User: What surface does this minibinder cover on its target, a structural protein from Caudoviricetes?

Target: MGKPRMQLQELLKQIAANVYFQPPNNTQMKYPCIIYNREATDTEFADNSPYRHTKRYSVTVIDKNPDSPIPDKVAQLPMCAHNRFFVNDGLNHDVFSLYF

Starting binder: SDDDEDKPVDRRHARAFYRELRRQARQLVREVRRSAKNQRKFRRLARKVFRALRRFRRARTYKEFYDAMFLIMLTMFLIPQLQ

Folding the sequences together gives this model.
Amino acid sequence: MGKPRMQLQELLKQIAANVYFQPPNNTQMKYPCIIYNREATDTEFADNSPYRHTKRYSVTVIDKNPDSPIPDKVAQLPMCAHNRFFVNDGLNHDVFSLYF
Amino acid sequence: SDDDEDKPVDRRHARAFYRELRRQARQLVREVRRSAKNQRKFRRLARKVFRALRRFRRARTYKEFYDAMFLIMLTMFLIPQLQ
Repeated sequence: MGKPRMQLQELLKQIAANVYFQPPNNTQMKYPCIIYNREATDTEFADNSPYRHTKRYSVTVIDKNPDSPIPDKVAQLPMCAHNRFFVNDGLNHDVFSLYF
Repeated sequence: SDDDEDKPVDRRHARAFYRELRRQARQLVREVRRSAKNQRKFRRLARKVFRALRRFRRARTYKEFYDAMFLIMLTMFLIPQLQ
């Protein structure tokens, strides 16, 4: 049952070469990258109609380059909204929500 | 199981998601139409995204739903690159 997530993986790989789904803490990542995590769907579960074929993901672009083109490309995806930006350990983080 | 691909989609849920995808596709096409450098490719991609939206709206199984959604999102990602 991984076909929708694998389609999302393939979509994100059109934007960045390194794409990681819920990587373990010890993952040696290559930058720039996109990491994405499944999020709990609070309002959609409240209407008692599980969104098995659409889910909410947290999508984070991580890049050393402050002029990275990747965040703007992710922002252009439909059903995608930029939530926050922060710098940690010299890496720029752009966090989005995405429904897929 | 993975055979759930043939199961019927929840039509109420799919309709709500369709309306939002369609709204965003219309907005994107309006925004890019004037600035696209390759107008022929722009028109082809615009037709493709709206064709895929019709497939998405008419989807009756999860396979049809996700196949159409993938085409919509990929095409909508490609359209701004024509600017």

Model: It covers a largely hydrophobic patch formed by the target's Leu11, Pro78, Met79 and Phe100, bordered by polar helix residues and a loop carrying His53 and Thr54. The 83-residue binder lays its third helix across the patch, with its first helix alongside. Every structure and outcome here is computed, and none comes from a measurement.

User: What happens with M73L in the binder?

Model: M73L is predicted to be severely damaging. The binder's Met73 sits mid-patch against the target's Leu11, Pro78, Met79 and Phe100, and with leucine there is no reliable model of the complex. Leucine is also hydrophobic, but its shorter, branched shape may not fit where flexible methionine does. The starting design remains the current lead.

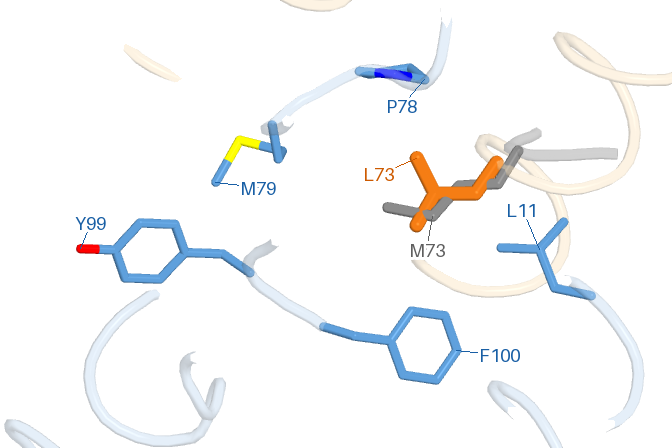
M73L is shown with the old side chain in gray, the new one in orange, and target residues Leu11, Pro78, Met79, Tyr99 and Phe100 in blue. In every panel, a dashed line is a polar contact in that particular model; the text counts only contacts that most of the models share.

User: How about F17I, in the first helix?

Model: It underperforms in silico and is dropped. The binder's Phe17 rests against the target's Thr54, Met79 and Tyr99, whereas isoleucine only grazes Pro50, Tyr51, Thr54 and Met79. The binder's Glu20 and Met73 also lose contact with target Met79. The ring probably fills space that isoleucine cannot.

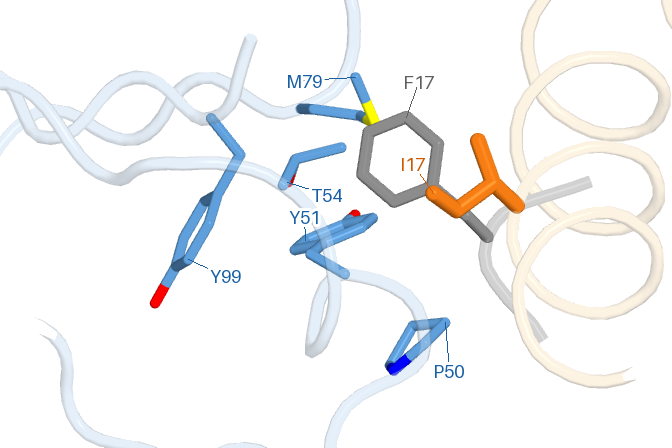
F17I appears beside target residues Pro50, Tyr51, Thr54, Met79 and Tyr99.

User: What does S1G do?

Model: It is predicted to be tolerated, with no real gain, so the current lead stands. Neither serine nor glycine makes a lasting target contact from this loop at the binder's tip.

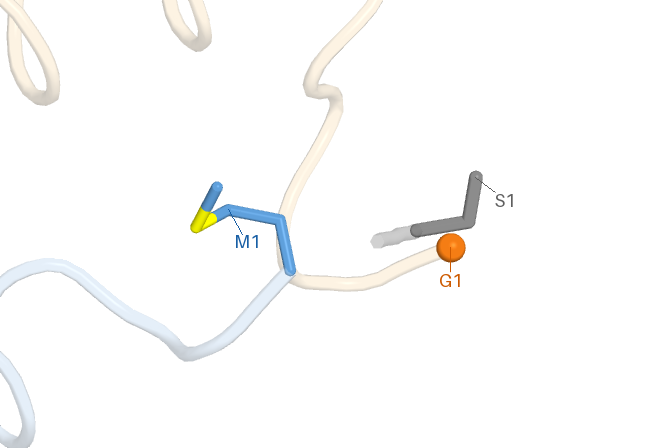
S1G is drawn with the target's Met1.

User: And S1N/M73L together?

Model: The pair is far inferior by the score and is discarded. The binder's Ser1 has no stable contact to lose, but Met73 is replaced again, and again the binder cannot be placed reliably. Since M73L does this alone, it is the likely cause.

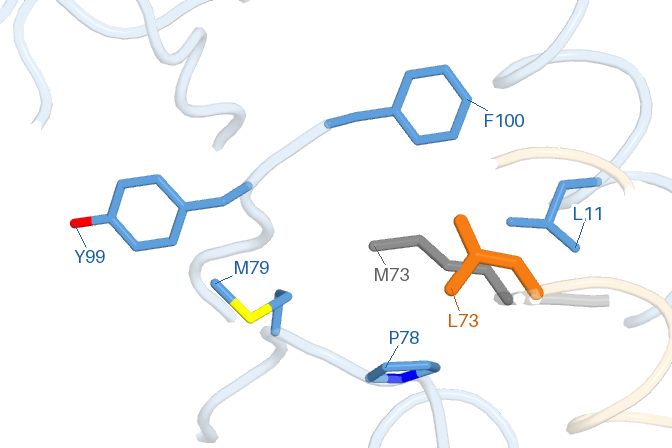
The M73L change is shown among target residues Leu11, Pro78, Met79, Tyr99 and Phe100.

User: What about P80N, toward the end of the third helix?

Model: P80N is predicted to improve binding and joins the current lead. Asparagine lies against the target's Gln76, as proline does. The differences appear nearby, where the binder's Gln81 gains a hydrogen bond to Gln76 and its Leu74 meets the target's Gln14. Proline cannot donate a backbone hydrogen bond, so replacing it may let the helix end settle more comfortably.

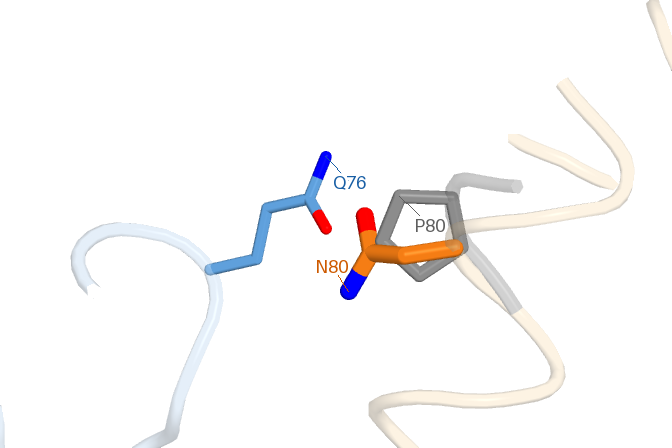
P80N is pictured next to the target's Gln76.

User: How does M69Y fare?

Model: It outperforms the current lead in silico and is carried forward with P80N. In the third helix, the binder's Met69 touches only the target's Phe100. Tyrosine keeps that contact, reaches the target's Thr54 and hydrogen bonds to the backbone of its Tyr99. A broad ring with a polar tip seems well suited to a hydrophobic surface beside an accessible strand backbone, though neighboring contacts shift too.

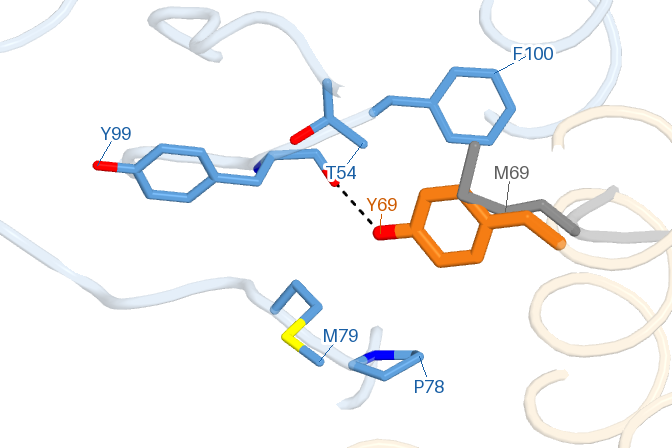
M69Y is shown with target residues Thr54, Pro78, Met79, Tyr99 and Phe100.

User: What comes of A16G?

Model: It is about level by the score and is not adopted. The binder's Ala16, in the first helix, only brushes the target's Pro50, and glycine makes no steady contact. That light touch apparently contributes little.

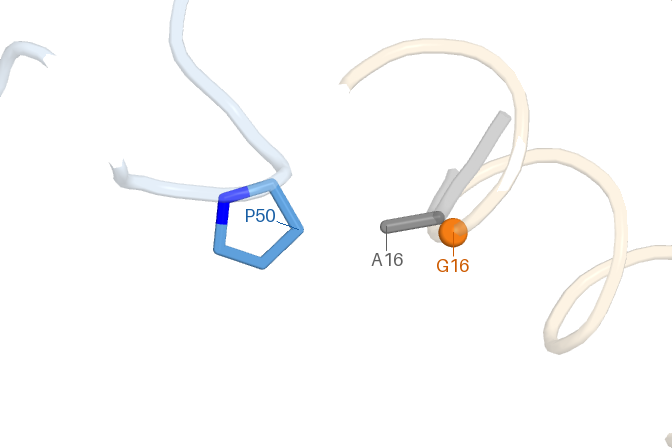
A16G is drawn near the target's Pro50.

User: And Y66K, in the third helix?

Model: This change is predicted to impair binding greatly, so tyrosine stays. The binder's Tyr66 lies against the target's Pro4, Thr54 and Phe100 and hydrogen bonds to the backbones of His53 and Phe100. Lysine keeps the hydrogen bonds and the Pro4 contact but gives up the other packing, while the binder's Phe70 loses the target's Leu11. This suggests that hydrogen bonds cannot make up for the ring.

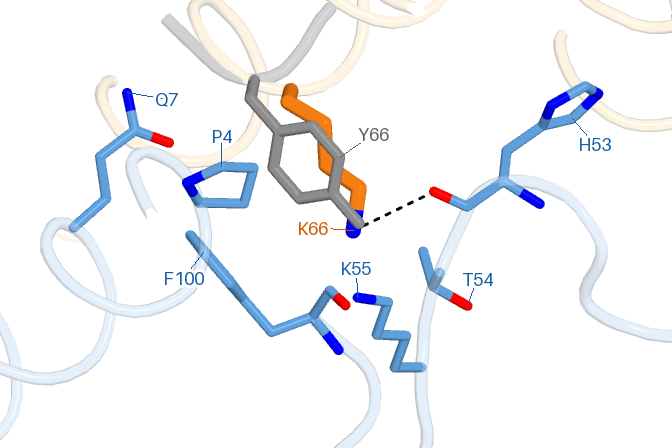
Y66K appears with target residues Pro4, Gln7, His53, Thr54, Lys55 and Phe100.

User: What is the result of L74A?

Model: It underperforms heavily in silico and is set aside. From the third helix, the binder's Leu74 presses on the target's Gln14, whereas alanine scarcely reaches Gln14 or Leu11. A methyl group probably leaves this part of the target's helix poorly covered.

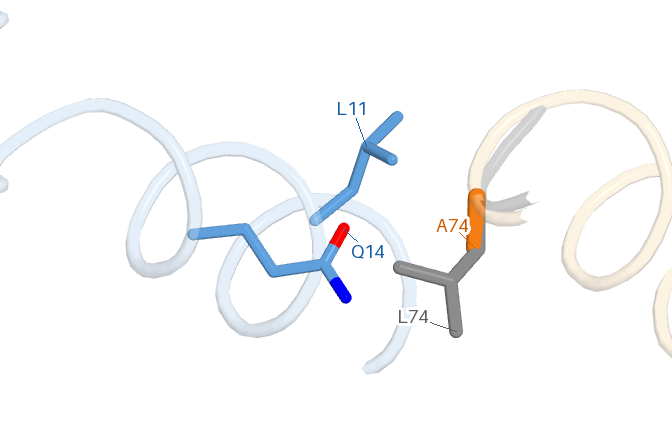
L74A is shown opposite the target's Leu11 and Gln14.

User: How does Y66E compare with the current lead?

Model: By the score it is far inferior, and it is not kept. Glutamate retains only the contact with the target's Pro4, losing tyrosine's backbone hydrogen bonds and its packing against Thr54 and Phe100. Some contacts elsewhere go as well. With both charges faring badly, the position appears to prefer a large, uncharged side chain.

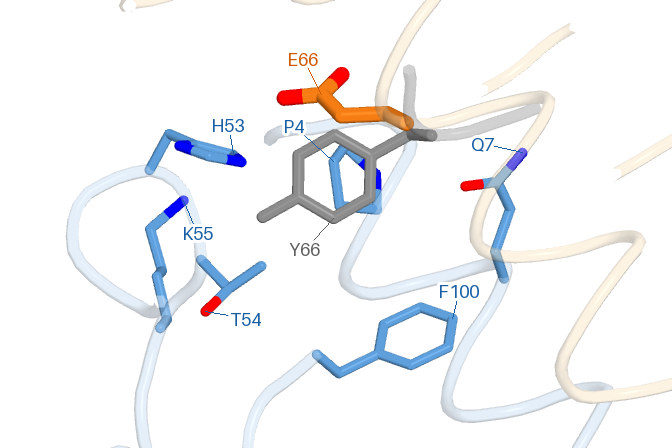
Y66E is pictured among target residues Pro4, Gln7, His53, Thr54, Lys55 and Phe100.

User: What about R12H?

Model: R12H is predicted to be neutral, leaving the current lead as it is. Neither side chain holds a target contact from this first-helix position. The binder's Leu74 picks up the target's Leu11, without evident benefit.

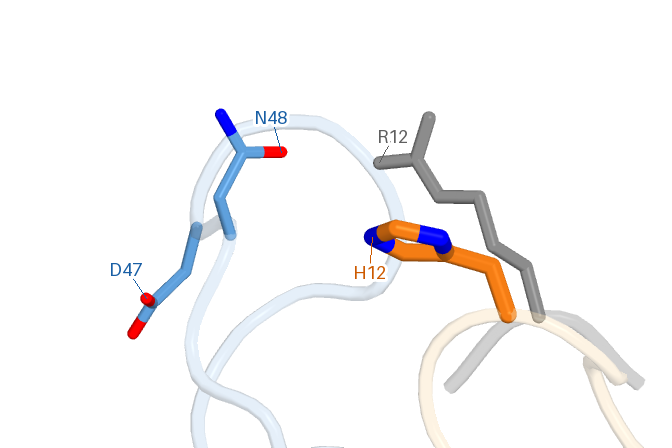
R12H is drawn with the target's Asp47 and Asn48.

User: What happens with K63H/L74E?

Model: This step is predicted to be highly damaging and is rejected. Beforehand, the binder's Lys63 sits near a like charge, the target's Lys3, and its Leu74 contacts the target's Gln14. Afterward there is no dependable model of the complex. A charge beside the target's hydrophobic Leu11 could be costly, and L74A suggests that position is sensitive, but neither change is tested alone.

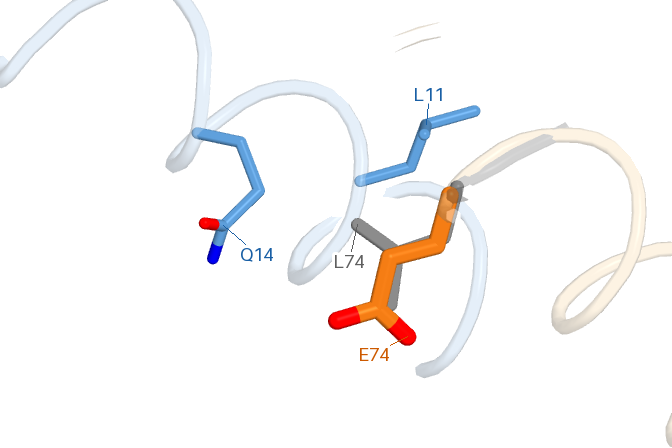
L74E is overlaid on the earlier design's pose, with the target's Leu11 and Gln14.

User: And V9A, in the binder's opening loop?

Model: It is inferior by the score, so valine remains. The binder's Val9 just skims the target's His53, and alanine has no steady contact. The binder's Phe65 also loses His53, and its Met73 loses the target's Leu77. The effect may be indirect, since valine's own faint contact hardly explains it.

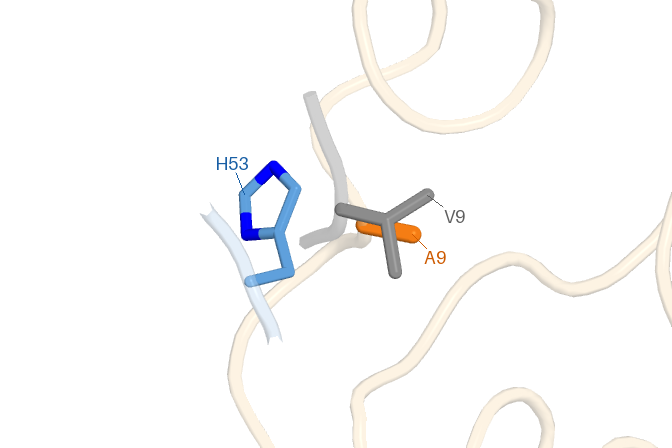
V9A is shown near the target's His53.

User: What does M76R do?

Model: It is predicted to impair binding sharply and is not retained. The binder's Met76, in the third helix, rests on the target's Pro78, and with arginine no trustworthy arrangement emerges. A proline ring offers a nonpolar surface, probably a poor partner for a charged group.

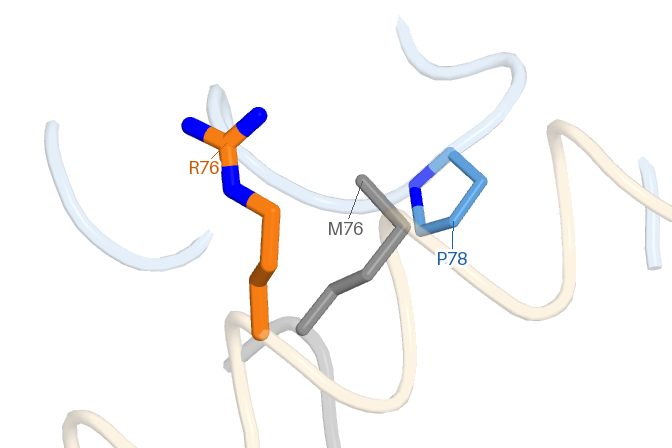
M76R appears beside the target's Pro78.

User: How about E20R/Y69M?

Model: Together they underperform by a wide margin in silico, and the current lead holds. Arginine at binder position 20 touches the target's Met79, as glutamate does. Methionine at 69 still meets the target's Thr54 and Phe100 but loses the hydrogen bond to Tyr99, and the binder's Tyr66 lets go of Phe100. Undoing M69Y plausibly contributes, though this step cannot separate the two changes.

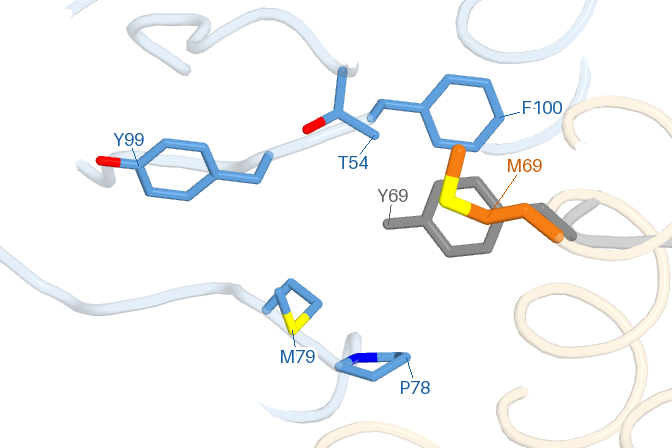
The Y69M change is drawn with target residues Thr54, Pro78, Met79, Tyr99 and Phe100.

User: What comes of Q24M/Y62L?

Model: The pair is predicted to be advantageous, and both changes enter the current lead. In the binder's first helix, Gln24 touches the target's Pro78, while methionine covers Met79 as well. In its third helix, Leu62 packs against the target's His53 in place of tyrosine's hydrogen bond. Elsewhere, binder Leu74 and Phe77 gain target Leu11 and Leu77 respectively, while binder Leu21 and Tyr66 lose target Pro78 and Phe100. A better nonpolar fit may explain the gain, but neither change can be credited alone.

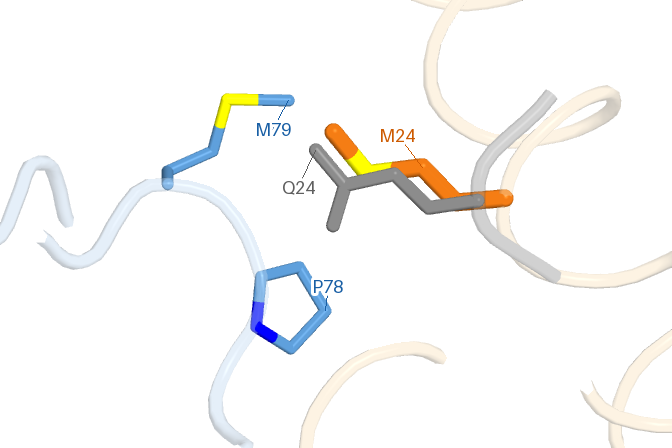
Q24M is pictured with the target's Pro78 and Met79.

User: And Y69M by itself?

Model: It is far inferior by the score, so the binder keeps Tyr69. Methionine again preserves contact with the target's Thr54 and Phe100 while losing the hydrogen bond to the Tyr99 backbone, and binder Phe77 loses target Leu77. This isolates tyrosine's contribution, which may come from its hydroxyl, its ring or both.

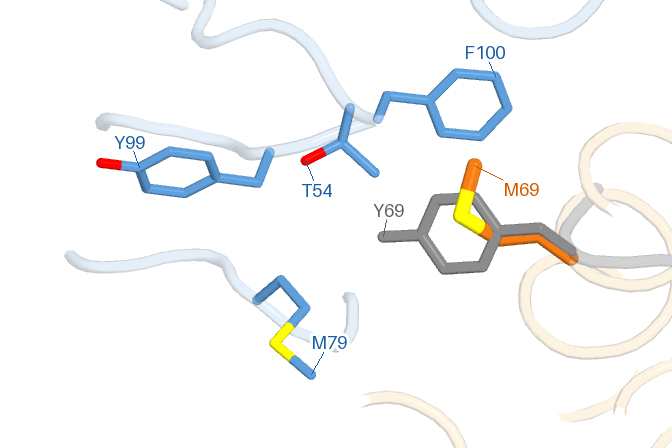
Y69M is shown with target residues Thr54, Met79, Tyr99 and Phe100.

User: Which design comes out best overall?

Model: The one carrying Q24M/Y62L/M69Y/P80N. It far outperforms the starting design in silico, and its interface is predicted with confidence.

Final binder: SDDDEDKPVDRRHARAFYRELRRMARQLVREVRRSAKNQRKFRRLARKVFRALRRFRRARTLKEFYDAYFLIMLTMFLINQLQ

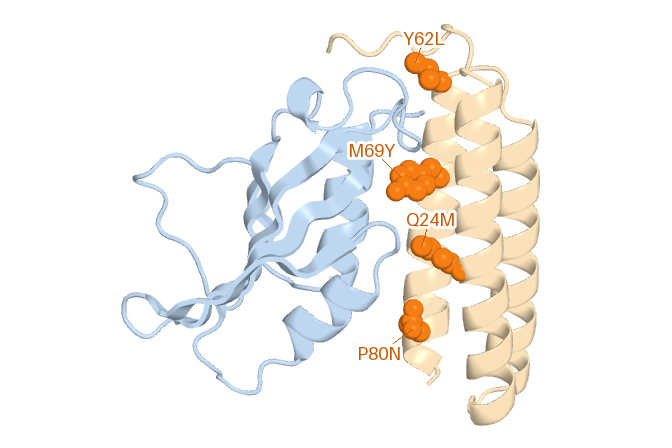
The whole final complex shows the target in pale blue and the binder in pale orange, with side chains that differ from the start as orange spheres.

User: So what does this target want from a binder?

Model: The predictions favor a helix of large, mostly hydrophobic side chains across the target's Leu11, Pro78 and Phe100. On the binder, that means flexible Met73 at the center, Leu74 against target Leu11 and Gln14, and Met76 on target Pro78. The binder's Phe70 and Phe77 also make broad contacts, though no step tests them. Tyrosine is favored at binder positions 66 and 69, where it combines packing with hydrogen bonds to the target's backbone at His53 and Tyr99.

Around that core, the predictions prefer the binder's aromatic Phe17 near target Thr54 and Met79, Met24 and Leu62 as a pair, and asparagine over proline at 80. Binder positions 1, 12 and 16 tolerate the single changes tried. The things to avoid are charged side chains at 66 and 76, and possibly 74, trimming to alanine at 9 or 74, and methionine at 69. Hydrophobic residues are not interchangeable here, since leucine at 73 and isoleucine at 17 are both predicted to weaken binding.